Designing an antibody against an AlpA family regulator

How can an antibody grip a patch of loop and strand where hydrophobic side chains lie among charged residues and polar backbone? Burying the former is favorable, but each polar group pulled from water needs a new partner. The target posing this problem is an AlpA family transcriptional regulator from Frankiaceae, possibly one domain of it. Nothing was tested at the bench, so all structures and binding outcomes here are predictions.

Target: MGIPKLWTSKDVAGRLKVSSERVRQLSHRDDFPEPVGEVGHIRVWAENDVEEWIAKNRPDKADG

Starting Fv: VH: QVQLVESGGGVVQPGRSLRLSCAASGFTVSDYTMHWVRQAPGKGLEWVALIWPFGNKAYYADSVKGRFTISRDNSKNTVYLQVNTLRAEDTALYYCARGLQLFDRFELSNFDYWGQGTLVTVSS VL: QSVLTQPPSVSAAPGQMVTISCSGSSSNIGAYEVSWYQHLPGTAPKLLIYDNNKRPSGIPDRFSGSKSGTSVTLGITGLQTGDEADYYCGTYDSNIGEIVFGGGTKLTVL

Predicted complex (target, then binder):
Amino acid sequence: MGIPKLWTSKDVAGRLKVSSERVRQLSHRDDFPEPVGEVGHIRVWAENDVEEWIAKNRPDKADG
Amino acid sequence: QVQLVESGGGVVQPGRSLRLSCAASGFTVSDYTMHWVRQAPGKGLEWVALIWPFGNKAYYADSVKGRFTISRDNSKNTVYLQVNTLRAEDTALYYCARGLQLFDRFELSNFDYWGQGTLVTVSS
Amino acid sequence: QSVLTQPPSVSAAPGQMVTISCSGSSSNIGAYEVSWYQHLPGTAPKLLIYDNNKRPSGIPDRFSGSKSGTSVTLGITGLQTGDEADYYCGTYDSNIGEIVFGGGTKLTVL
């Protein structure tokens, strides 16, 4: 498996068309993907993990 | 002032190994994605490997997977590339490069500082 | 057989303008930001453009980048003899899962 694309909360917010505060709230849900790591205080997710979560939990947003 | 200095290249026979080093100054390597990029004689740039700033997670080009290992020693502020089972096609100038870090975005493909390179020649 | 296609060479006279193209696909340029590098042989490569069209500090505005669909273009105006170098585009490709570069373009300033 190759390099995954990495997303910050800002990238997730852009994908879902919600605020970064809404992403912060989503990130506390038990079913939301774990970040792959953090640099300083910035958490980072793999794009494919977030897309998989969207497909299960927000099918209205899965296409774009 | 950011600086990257590669070392450890040389002339070796096929099947041998070398360890390349990239000594960094002016920044902390553990805060950045660090890369190796190579250029074979008369050819273009080819990405080889990266190591993430977290968890020491590493990724490799298919051409070197299983033979090369990237690593980092934070106490020496140094990145390494262990190059094993060298082949003639591994002959290249090997650059160390730093991934550009944006404040609110993590980018993998932007290399804002590079070293001068260390030459590996695989010759029988 | 680079996944990103660049012309092998371009040339122009001092003071003139040149463009360098880089063509890719939906799995790379069409989806991800592109960087441009200047490489004078015997020196370290240098980042000229990131995020398709942004210049790092210290890069003069006579260097520009643009993106249209699955292609990007580097523009260089007011050519100087010191611009004679190899130029590479680079980006992420999601199908390969690697960072990929174009084959490079040699700029000759005549």

Numbering is sequential along each chain. Antibody residues are marked VH or VL, and unmarked residues are the target's. Initially, VH W47, VH L50 and VL Y92 gather around I3, while VH W52 and VH F54 meet the strand at V36. Each mutant is built on the running best and compared with it.

What do VH P53L and VL G97D do to the starting design?

Result: Predicted binding is weaker. Originally, VH P53 rests on V39, and VL G97 shares a backbone hydrogen bond with I3. Replacing proline and glycine may alter loop shape, but the mutant cannot be placed reliably, so its contacts are unknown.

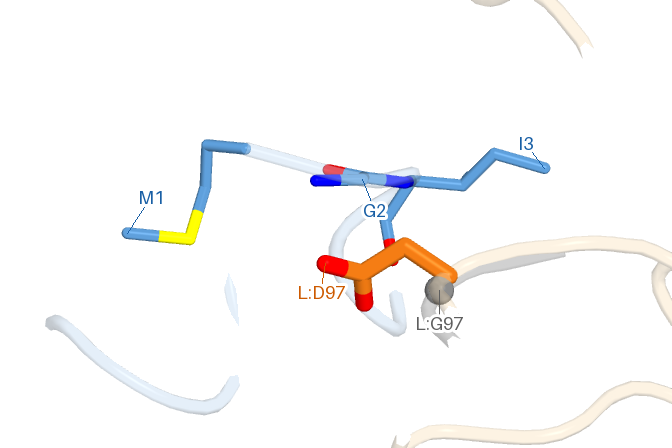
VL G97D overlaid on the earlier pose near M1, G2 and I3, with the old side chain gray, the new one orange and target residues blue. Here and below, any dashes link polar atoms that lie close in one sampled model; a bond that most other predictions lack is treated as absent in the text.

What happens with VH W52F and VL S94Y?

Result: The mutant scores far above the start and becomes the running best. The smaller ring at VH 52 keeps L6 and V36 but gives up P4. VL Y94 lies against K5, where serine had no lasting contact, plausibly because a ring suits lysine's hydrocarbon stem. The pose also shifts, giving VH F54 a backbone hydrogen bond with V36. Either mutation, or both, could be responsible.

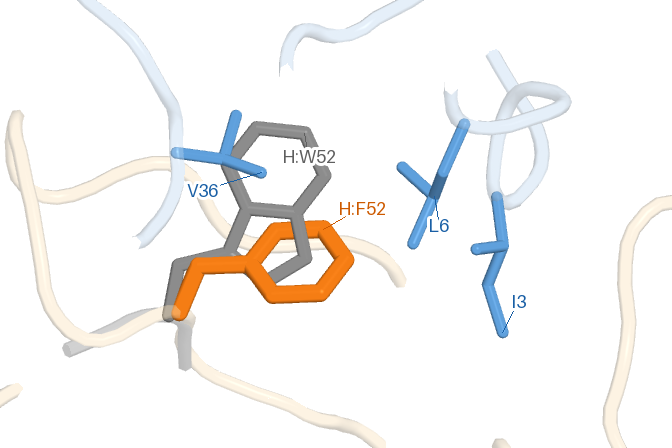
VH W52F near I3, L6 and V36, with the old binder overlaid on the new pose.

How about VH F54G, VL Y92R and VL G97E?

Result: These are expected to hurt. Glycine at VH 54 loses the packing from P35 to E38 and the bond to V36. VL R92 still bonds to the P4 backbone but releases I3, while VL E97 keeps its own I3 bond and adds contact with G2. Losing the aromatic rings probably outweighs that addition.

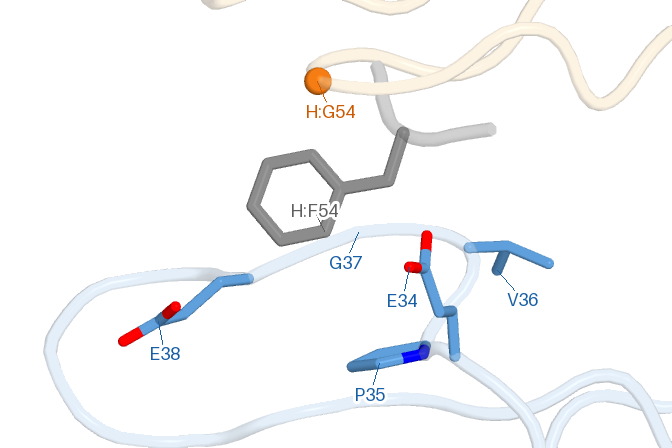
VH F54G beside the target stretch from E34 to E38.

What follows from VH G55N, VH R105S and VL Y92Q?

Result: This mutant underperforms in silico. VH N55 gains packing from E34 to V36, and VL Q92 preserves tyrosine's backbone bonds. However, VH S105 loses arginine's salt bridge with D11 and its hold on L6 and W7, and VL Y94 leaves K5. No single loss is isolated as the cause.

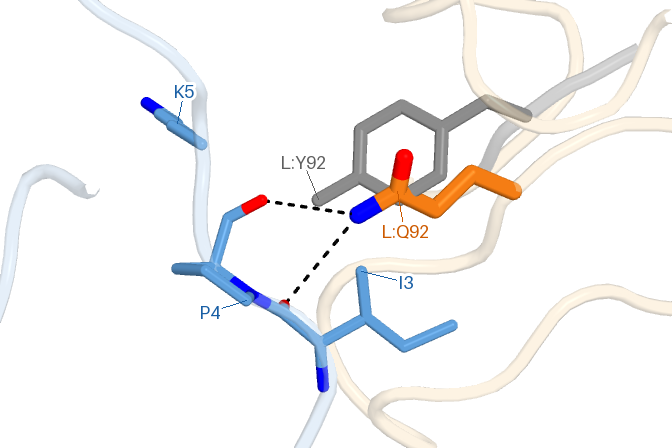
VL Y92Q beside I3, P4 and K5.

What is the effect of VH N56G with VH F103E?

Result: Predicted binding is about unchanged, and the running best stays. VH F103 covered V39 and I42, whereas glutamate only grazes I42. VH G56 brushes V36 and G37 as the pose shifts, and VH F52 trades L6 for G37 and V39. Gains and losses may cancel.

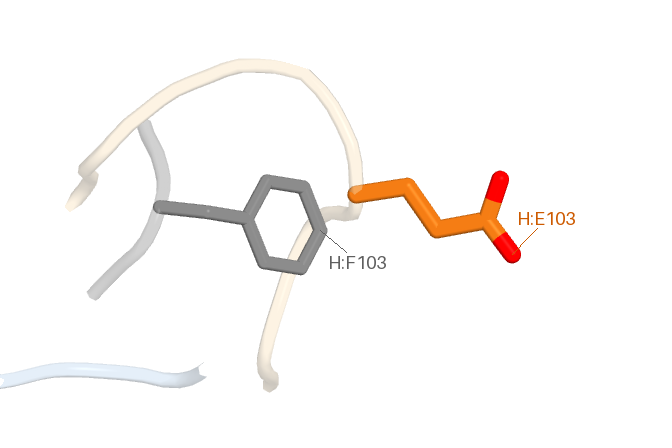
VH F103E, with the old binder overlaid on the new pose and no target residue near enough to draw.

How do VH F103G and VL Y92F fare?

Result: They are predicted to destabilize the complex. VH G103 gives up V39 and most contact with I42, and the pose moves. VL F92 still sits against I3 but no longer bonds to the backbone of I3 and P4, suggesting a cost for removing tyrosine's hydroxyl.

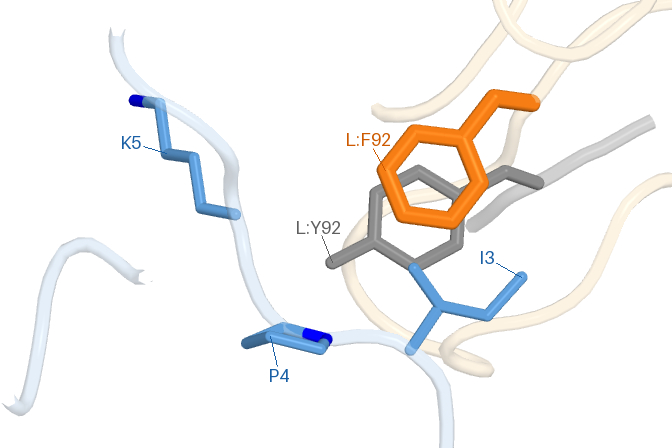
VL Y92F beside I3, P4 and K5.

What about VH R105T with VL G97S?

Result: The pair scores about level with the running best and is not kept. VH T105 loses arginine's contacts with L6, W7 and D11. VL S97 retains the I3 backbone bond and adds packing against G2 and I3, while VH F106 gains L6 and V44. The D11 salt bridge thus seems dispensable, at least when other contacts grow.

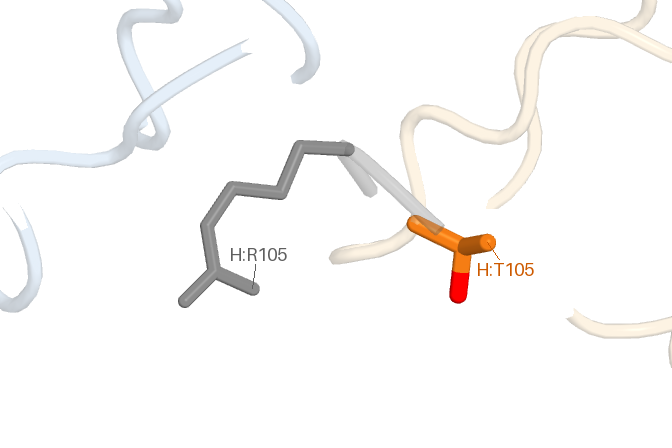
VH R105T, with the old binder overlaid on the new pose and no target residue near enough to draw.

What comes of VH T33V with VH N56G?

Result: Predicted binding is stronger, and both mutations join the running best. Neither position had a lasting contact before; now VH V33 skims V39 and VH G56 skims V36. The pose shifts, bringing VH F52 onto G37 and V39, and VH P53 onto V39. A more hydrophobic setting for V39 may explain the gain. VH F52 moved similarly when VH N56G accompanied VH F103E, so that movement alone does not guarantee a benefit.

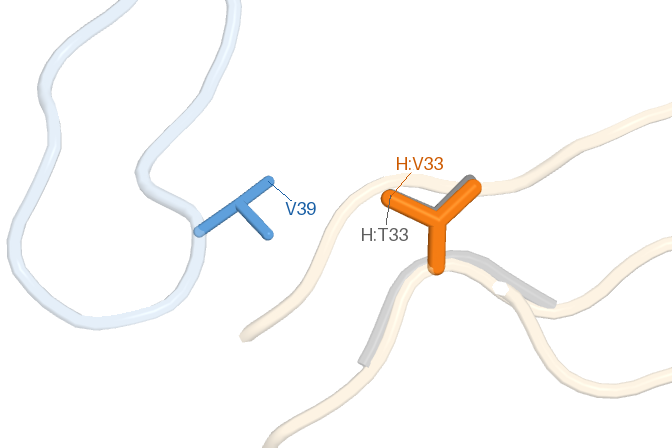
VH T33V near V39, with the old binder overlaid on the new pose.

How do VH F52L and VH Q101E compare?

Result: The mutant scores far below the running best. VH L52 keeps V36 and G37 and reaches L6, but loses V39. VH E101 also leaves V39, merely brushing G40. Uncovering that valine is a plausible cause, though the added charge could contribute.

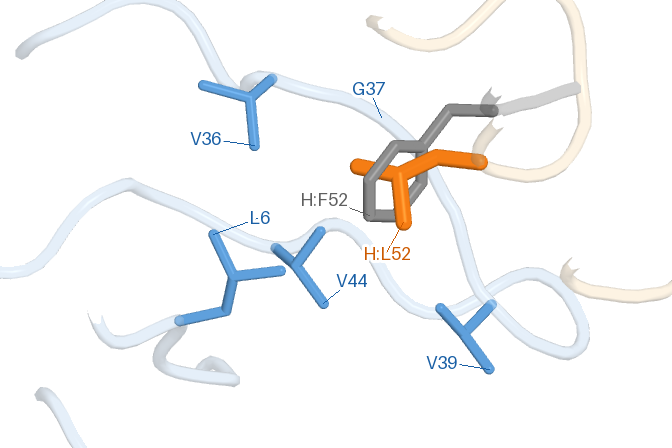
VH F52L among L6, V36, G37, V39 and V44.

What do VL E98F and VL I99Y do?

Result: Predicted binding is much weaker. Both original residues sit at the fringe of I3. Neighboring bulky rings might crowd this loop, but no dependable pose emerges to check that idea.

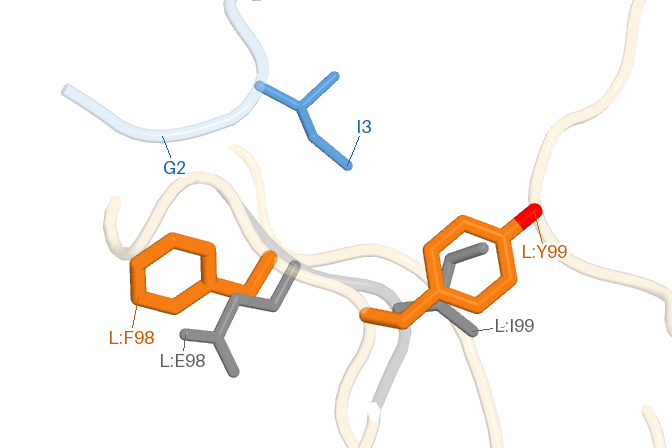
VL E98F and VL I99Y near G2 and I3.

What happens with VH L102Y, VH N110Q and VL A31G?

Result: The mutant outperforms the running best in silico, and all three are carried forward. VH L102 only grazed I42, the other two had no lasting target contact, and none of the replacements makes one. The contacts do not explain this gain.

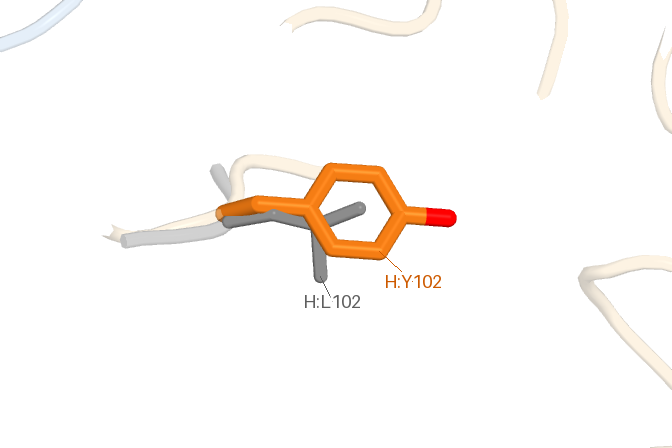
VH L102Y, with no target residue near enough to draw.

What is the effect of VH F106I and VL I99P?

Result: They are expected to hurt badly. VH F106 spans L6, V39 and V44, whereas isoleucine touches T8 and V44. VL P99 stays at the fringe of I3, but VL Y92 loses its packing and hydrogen bond there. Isoleucine may be too small to bridge the hydrophobic patch, and proline may distort the VL loop.

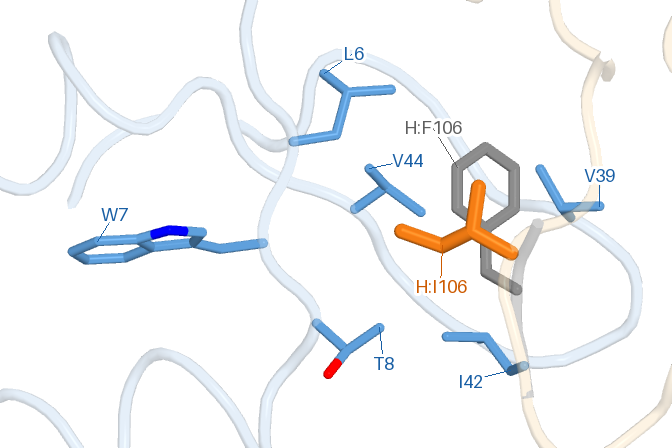
VH F106I among L6, T8, V39, V44 and their neighbors.

How about VH V33T, VH Q110N and VL I29S?

Result: This set is predicted to destabilize the complex greatly. Restoring VH T33 removes a light touch on V39, and the other positions have no lasting contact before or after. The pose shifts, pulling VH F52 and VH P53 off V39 as VH F54 returns to P35 and V36. The damage therefore looks largely indirect.

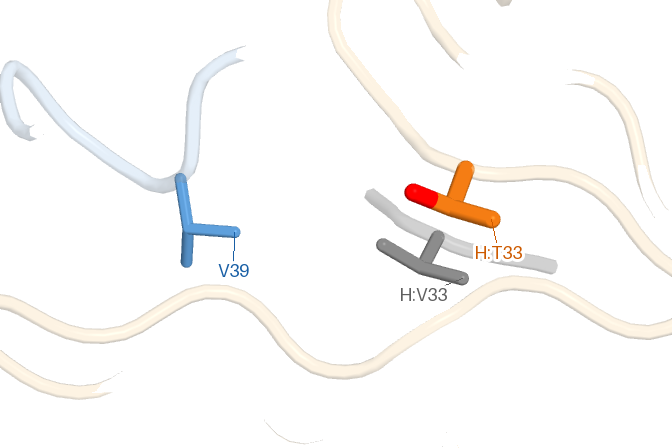
VH V33T near V39.

What follows from VL Y92F with VL Y94R?

Result: The pair underperforms in silico. VL F92 keeps its packing against I3 but loses the bonds to the backbone of I3, P4 and K5. VL R94 leaves K5, perhaps because a like charge replaces the ring.

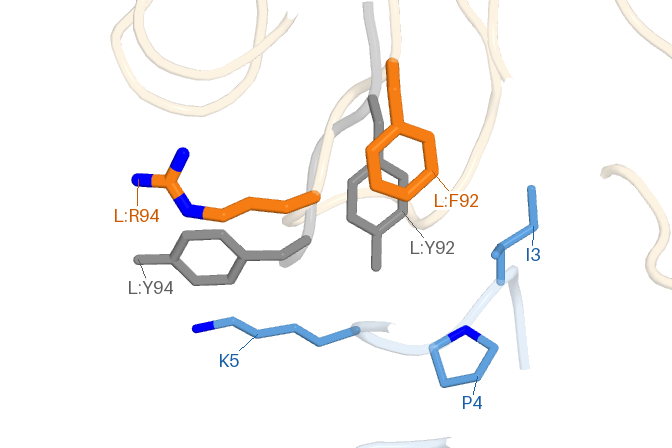
VL Y92F and VL Y94R beside I3, P4 and K5.

What comes of VH F52L, VH G56D and VL Y94S?

Result: Predicted binding is far weaker. VH L52 loses the ring's contacts with L6, V36, G37 and V39, VH D56 no longer brushes the strand, and VL S94 releases K5. VH K57 also loses its backbone bond with V36. The grip apparently loosens on strand and loop together.

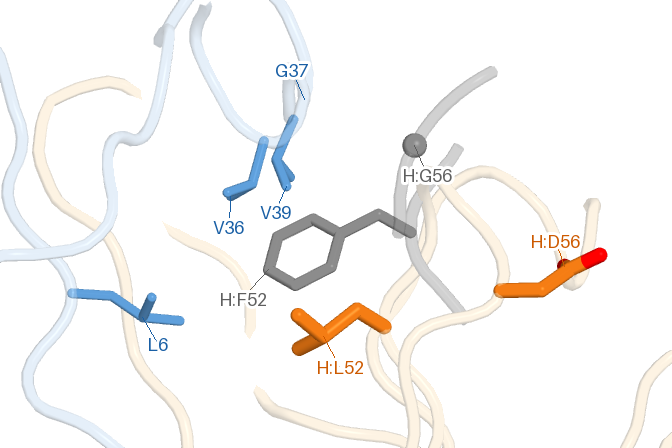
VH F52L and VH G56D near L6, V36, G37 and V39.

The best design overall carries VH T33V, VH W52F, VH N56G, VH L102Y, VH N110Q, VL A31G and VL S94Y. Its predicted binding is far stronger than the start's, and its interface is modelled with confidence.

Final Fv: VH: QVQLVESGGGVVQPGRSLRLSCAASGFTVSDYVMHWVRQAPGKGLEWVALIFPFGGKAYYADSVKGRFTISRDNSKNTVYLQVNTLRAEDTALYYCARGLQYFDRFELSQFDYWGQGTLVTVSS VL: QSVLTQPPSVSAAPGQMVTISCSGSSSNIGGYEVSWYQHLPGTAPKLLIYDNNKRPSGIPDRFSGSKSGTSVTLGITGLQTGDEADYYCGTYDYNIGEIVFGGGTKLTVL

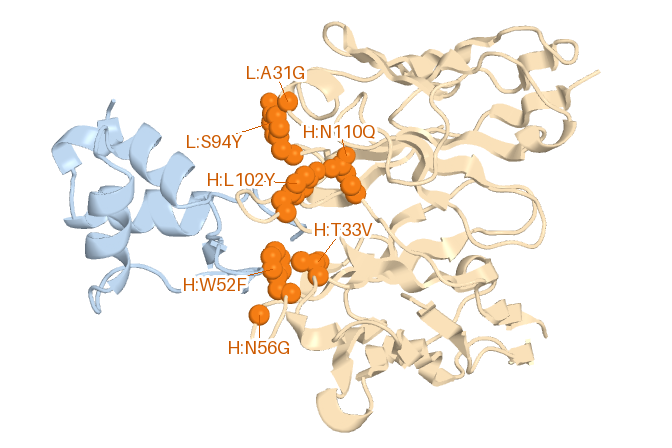
The whole final complex, with the target pale blue, the binder pale orange and side chains that differ from the start as orange spheres.

What does this target want from a binder? The predictions favor phenylalanines at VH 52 and VH 106, together covering L6, V36, V39 and V44. VH P53, VH Q101 and, more lightly, VH V33 surround V39, while glycine at VH 56 sits beside the backbone bond from VH K57 to V36. On the target's N-terminal loop, they favor hydrophobic cover for I3, a side chain at VL 92 that both packs and hydrogen bonds, as tyrosine does, tyrosine at VL 94 against K5, and a small residue at VL 97.

The predictions disfavor aliphatic replacements for those phenylalanines, loss of the VL Y92 hydroxyl, bulky rings at VL 98 and VL 99, and proline at VL 99. Because every mutant combines mutations, each preference for a single position remains an inference.